User: The target is a DUF1828 domain-containing protein from Agrilactobacillus fermenti, possibly just one domain of it.

Target sequence: MKTVTNRRNSLGRLQHEYQKVDPQMFAFDVDTAICTLRSHQTIYLSLSGRRASLTDAGYTLSSFEYSMFDETQKQLLTEVLNQTGVEMDPDYEFHKDTQLDEIDQELENMAIVIRMVKQIQYHNDH

Starting nanobody: QVQLVESGGGSVQAGGSLRLSCAASGNTRVPLVMGWFRQGPGKEREGVASIKTPTGIQYYTDSVKGRFTISQDNAKNTIYLQMNSLKPEDTAMYFCAGAFHSSRGRLNPENYNYWGRGTQVTVSS

Where is the site?

Expert: It spans strands and loops, including an acidic cluster (Asp89, Asp91, Glu93, Asp97) and the area around Asp22, Met25 and Ala57. Numbering is sequential along each chain, not by an antibody scheme. All structures and outcomes here are computed, not measured.

User: Taking the starting nanobody as the template, what is the expected outcome of tyrosine in place of its Arg106?

Expert: Probably diminished binding. This CDR3 arginine forms a salt bridge with the target's Asp91, and the variant has no reliable pose. Losing a positive charge beside an acidic loop is the likely cause.

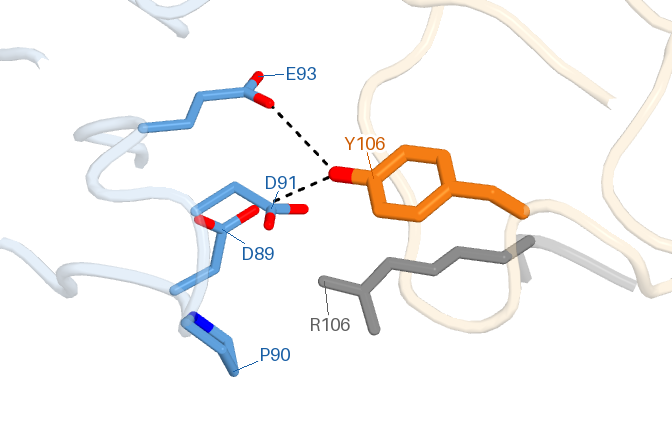
Tyrosine replaces Arg106 near target Asp89, Asp91 and Glu93, with the old side chain gray, the new one orange and the target's residues blue. Throughout, dashed lines are the polar contacts of just the one model drawn; some don't hold up in repeat predictions, and the text doesn't count them.

User: Is tyrosine in place of Ser103 an improvement?

Expert: Yes, a large predicted improvement, and it becomes the template. Serine in this CDR3 position rests only against the target's His95. Tyrosine keeps that contact, packs against Asp89 and hydrogen-bonds to Ser53 and Asp97. Its ring apparently covers strand surface beyond serine's reach while delivering a hydroxyl to polar partners.

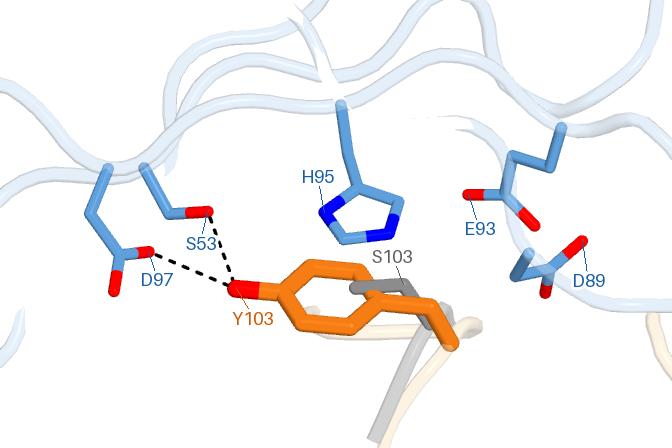
Tyrosine replaces Ser103 near target Ser53, Asp89, His95 and Asp97.

User: True or false: with asparagine in place of Lys52 and lysine in place of Arg104, the binder no longer binds as well as the template.

Expert: True, it is predicted to bind far less well, with no dependable pose. Lys52 in CDR2 forms salt bridges with the target's Asp89, Asp91 and Glu93, and Arg104 in CDR3 pairs with Asp97. Only the change at 52 removes a charge, making it the likelier culprit, though this variant cannot separate them.

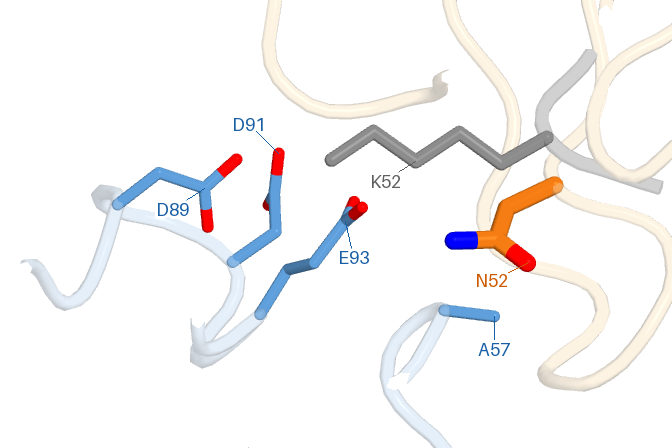
Asparagine replaces Lys52 near target Asp89, Asp91 and Glu93.

User: What is expected from leucine in place of Pro54?

Expert: Probably much diminished binding. This CDR2 proline lies against the target's Ala57 and Tyr59. Leucine keeps Tyr59 but trades Ala57 for Tyr44, so it may be too long to sit snugly here.

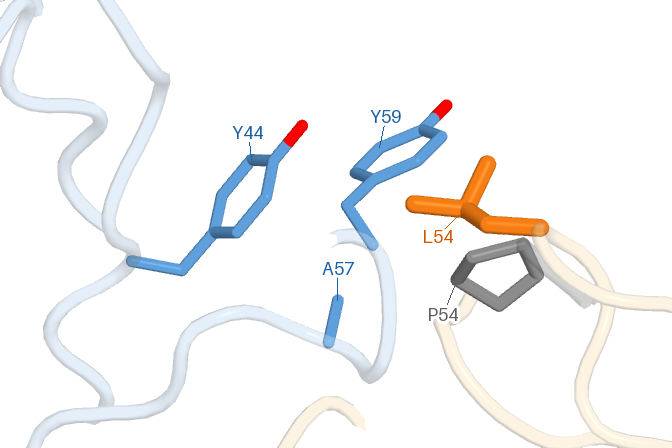
Leucine replaces Pro54 near target Tyr44, Ala57 and Tyr59.

User: Do arginine in place of Asn27 and threonine in place of Phe100 improve on the template?

Expert: No, they are a predicted step backward. Asn27 in CDR1 hydrogen-bonds to the target's Asp22, whereas arginine finds no lasting partner. In CDR3, threonine gains a hydrogen bond to target Ser46 but gives up phenylalanine's packing on Asp22 and Met25. The new polar contact seemingly cannot offset these losses.

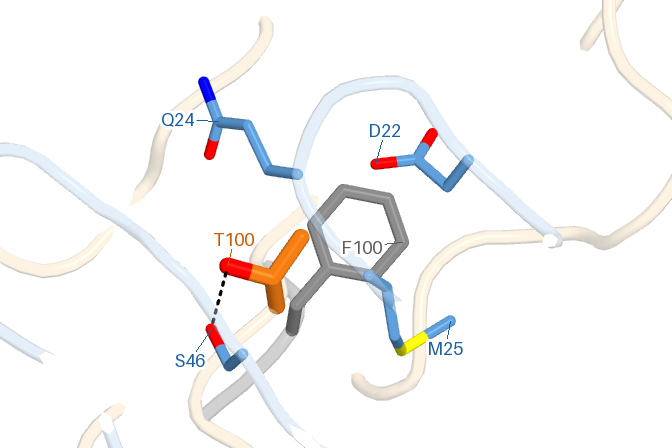
Threonine replaces Phe100 near target Asp22, Met25 and Ser46.

User: True or false: phenylalanine in place of Tyr114 weakens binding.

Expert: True, and the predicted drop is large. This CDR3 tyrosine hydrogen-bonds to the target's Asp22, while phenylalanine merely rests against it. Only the hydroxyl is removed, which suggests that the carboxylate needs that donor.

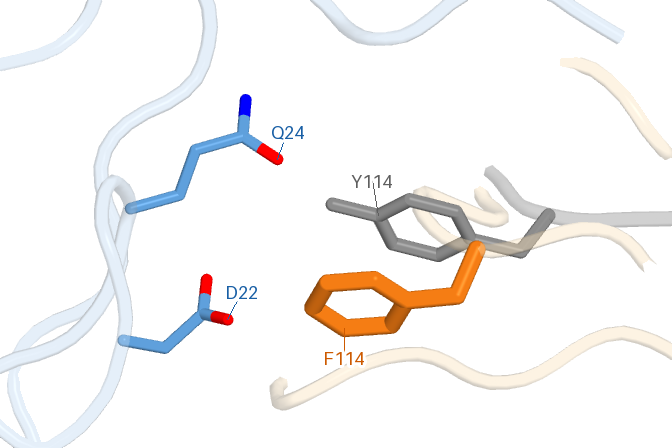
Phenylalanine replaces Tyr114 near target Asp22 and Gln24.

User: What is the expected outcome of leucine in place of Asn27 and histidine in place of Arg104?

Expert: Probably much diminished binding. Leucine packs on the target's Asp22 and Pro23 without asparagine's hydrogen bond. The binder's Tyr114 also loses its bond to Asp22, although the backbone of its Thr28 gains one. Histidine, shorter than arginine and mostly neutral, loses the salt bridge to target Asp97. Either substitution could be responsible.

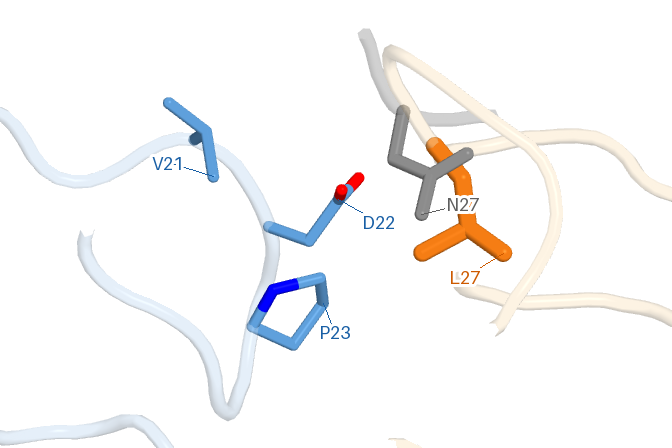
Leucine replaces Asn27 near target Val21, Asp22 and Pro23.

User: Are serine in place of Val30 and glycine in place of Ala99 an improvement?

Expert: Yes, a predicted improvement, and both enter the template. Neither position, in CDR1 and CDR3 respectively, touches the target consistently before or after, so direct contacts don't explain it. Smaller side chains may let the loops settle differently: the binder's Arg106 gains a salt bridge to target Asp89 and its Tyr114 packs on Asp22, though Tyr103 loses its bond to Asp97.

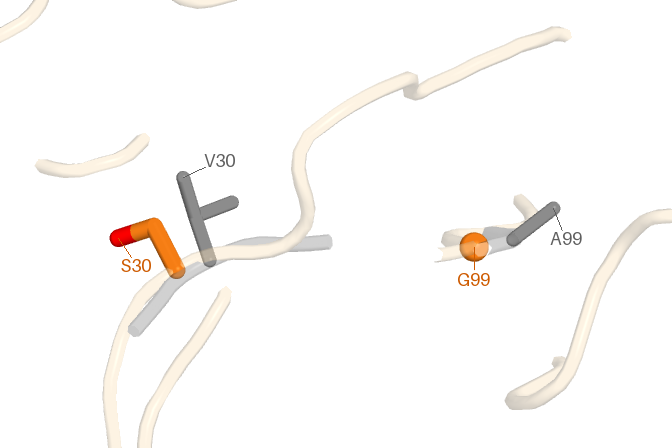
Serine replaces Val30 and glycine replaces Ala99, with no target residue close enough to draw.

User: True or false: leucine in place of His101 makes the binder worse.

Expert: False; it is predicted to bind about as well, so the template stays. This CDR3 histidine hydrogen-bonds to the target's Ser46, while leucine only grazes Ser46, Arg51 and Ser53. That bond appears dispensable.

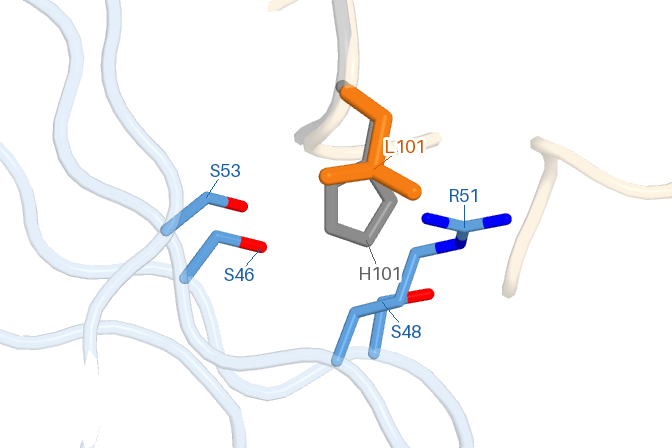
Leucine replaces His101 near target Ser46, Arg51 and Ser53.

User: What is expected from phenylalanine in place of the binder's Tyr59 and aspartate in place of Tyr103?

Expert: Probably much diminished binding, with no trustworthy pose. The CDR2 tyrosine gives up the hydroxyl that bonds to the target's Asp91. Tyr103 bonds to target Ser53 and lies across Thr55, Asp89, Glu93 and His95, so aspartate there removes a ring and brings negative charge toward acidic residues. Both changes could hurt.

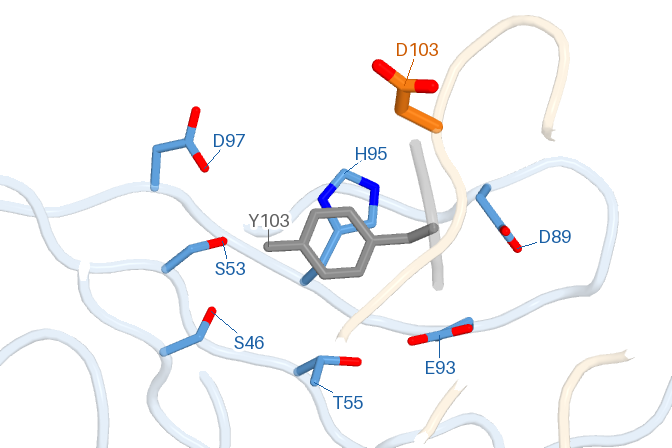
Aspartate replaces Tyr103 near target Ser53, Asp89, Glu93 and His95, with the variant laid onto the earlier design's pose.

User: Do aspartate in place of Ser102 and asparagine in place of Arg106 improve on the template?

Expert: No, they are a large predicted step backward, and the pose becomes uncertain. Ser102 in CDR3 hydrogen-bonds to the target's Glu93, which would probably repel aspartate. Neutral asparagine, meanwhile, cannot reproduce arginine's salt bridges to Asp89 and Asp91.

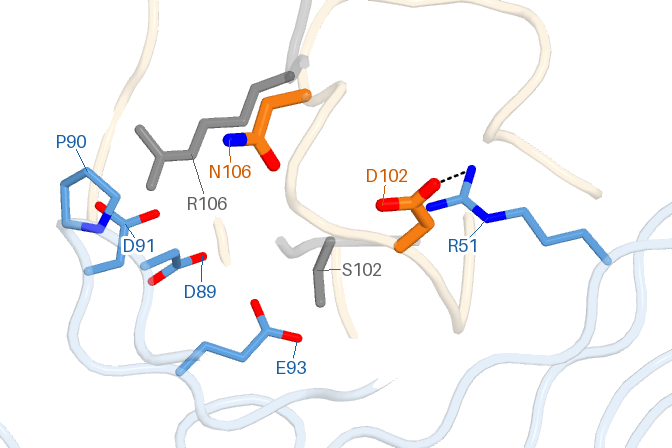
Aspartate replaces Ser102 and asparagine replaces Arg106 near target Asp89, Asp91 and Glu93.

User: True or false: with isoleucine in place of Lys52 and threonine in place of Arg106, binding falls below the template's.

Expert: True, it is predicted to bind far less well, and no convincing pose emerges. Both original side chains pair with the target's Asp89 and Asp91, and lysine also reaches Glu93. Short, neutral replacements presumably leave those charges uncompensated.

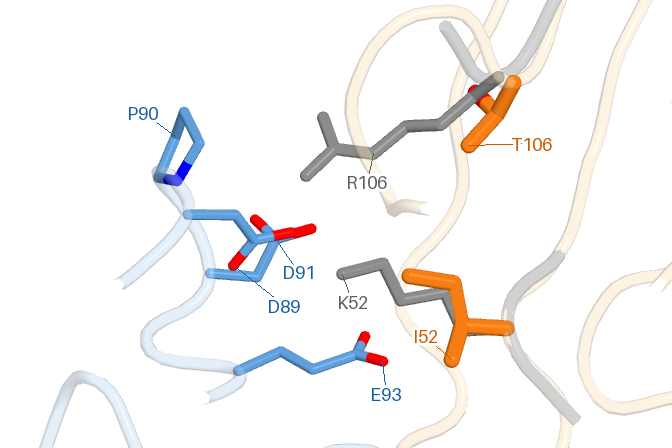
Isoleucine replaces Lys52 and threonine replaces Arg106 near target Asp89, Asp91 and Glu93, with the variant laid onto the earlier design's pose.

User: What is the expected outcome of leucine in place of Tyr103?

Expert: Probably much diminished binding, again without a reliable pose. Leucine has neither the hydroxyl that bonds to the target's Ser53 nor the flat ring that covers Thr55, Asp89, Glu93 and His95. Hydrophobic bulk alone seems insufficient on this polar surface.

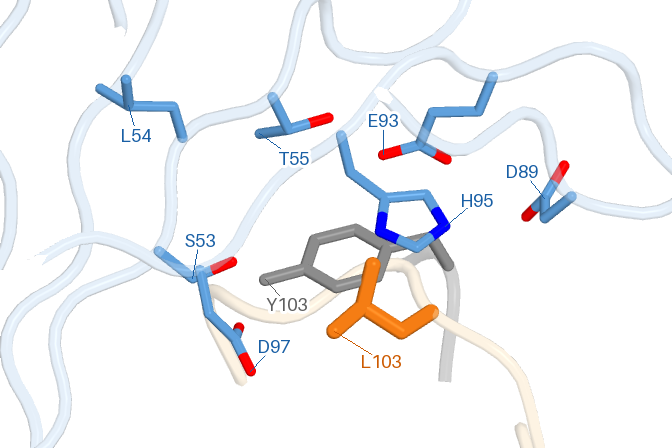
Leucine replaces Tyr103 near target Ser53, Thr55, Glu93 and His95.

User: Are leucine in place of Pro31 and valine in place of Pro54 an improvement?

Expert: Yes, a predicted improvement, and both join the template. Position 31 in CDR1 makes no lasting contact either way. Pro54 touches only the target's Tyr59 in the preceding template, whereas valine also reaches Ala57, perhaps fitting where the longer leucine does not.

CDR1 shifts too: the binder's Arg29 leaves target Met25 and bonds to Gln19, while its Ser30 settles against Asp22 and Met25. In CDR3, Asn113 lets go of target Gln24. Neither substitution can be credited alone.

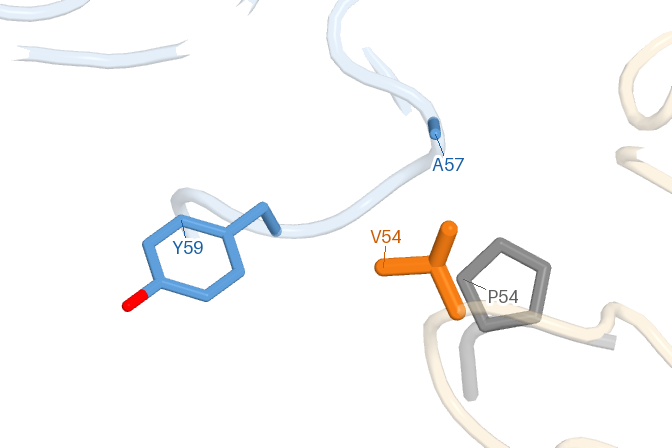
Valine replaces Pro54 near target Ala57 and Tyr59.

User: True or false: serine in place of Asn27 and asparagine in place of Ile57 weaken binding.

Expert: False; predicted binding is about the same, and the template is kept. Asn27 now only brushes the target's Val21 and Asp22, and serine forms a hydrogen bond to Asp22. In CDR2, asparagine packs on target Asp91 as isoleucine does. Both positions seem to have some latitude.

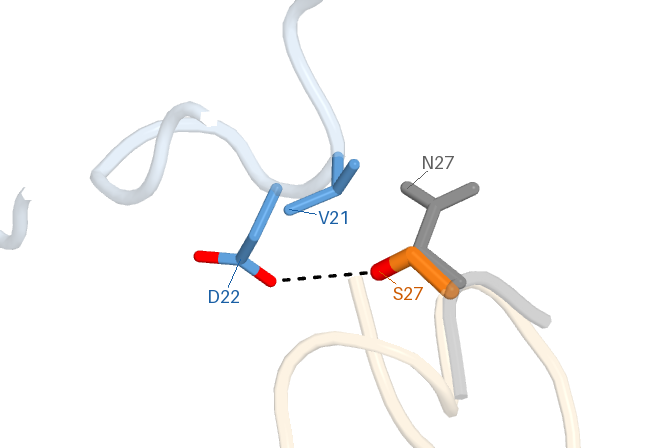
Serine replaces Asn27 near target Val21 and Asp22.

User: What is expected from lysine in place of Arg104 on its own?

Expert: Probably unchanged binding, so arginine stays. Lysine preserves the salt bridge to the target's Asp97, suggesting that either long, positive side chain serves. This also points to the loss of Lys52 as the trouble in the earlier pairing, although the template differs.

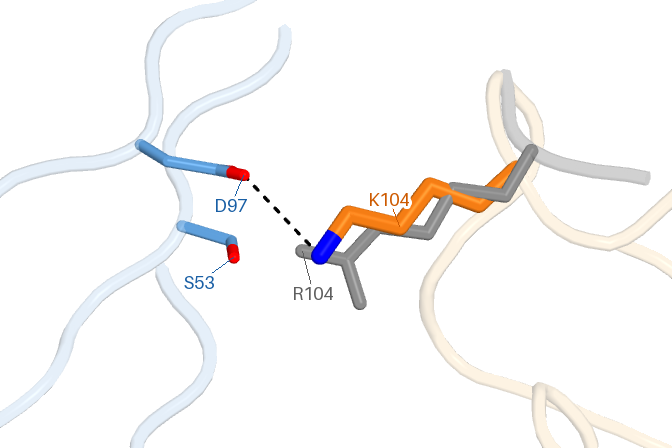
Lysine replaces Arg104 near target Ser53 and Asp97.

User: Which design is best overall?

Expert: The current template, which has a confidently modelled interface and is predicted to bind far better than the start. It carries serine in place of Val30, leucine in place of Pro31, valine in place of Pro54, glycine in place of Ala99 and tyrosine in place of Ser103.

Final sequence: QVQLVESGGGSVQAGGSLRLSCAASGNTRSLLVMGWFRQGPGKEREGVASIKTVTGIQYYTDSVKGRFTISQDNAKNTIYLQMNSLKPEDTAMYFCAGGFHSYRGRLNPENYNYWGRGTQVTVSS

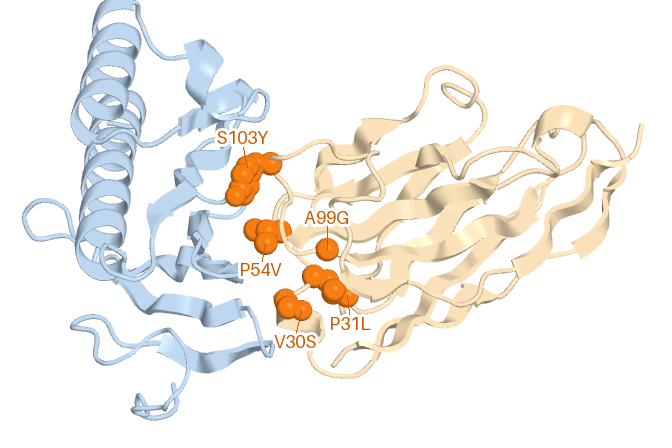
The whole final complex, with the target pale blue, the binder pale orange and side chains that differ from the start as orange spheres.

User: What does this target want from a binder?

Expert: The predictions favor positive side chains facing its acidic cluster: Lys52 toward Asp89, Asp91 and Glu93, Arg106 toward Asp91, and arginine or lysine at 104 toward Asp97. They also favor tyrosine at 103, covering the strands and bonding to target Ser53 and Asp97, and at 114, offering its hydroxyl to Asp22.

Compact nonpolar residues seem to suit binder position 54, against target Ala57 and Tyr59. Phe100 on target Met25 and Ser102 beside Glu93 look worth keeping, though they are changed only in pairs. Small residues at binder positions 30 and 99 are favored together, and 57 and 101 appear tolerant.

The predictions argue against removing the binder's positive charges, putting aspartate near the acidic cluster, dropping the hydroxyl at 114, and using leucine at 54 or 103.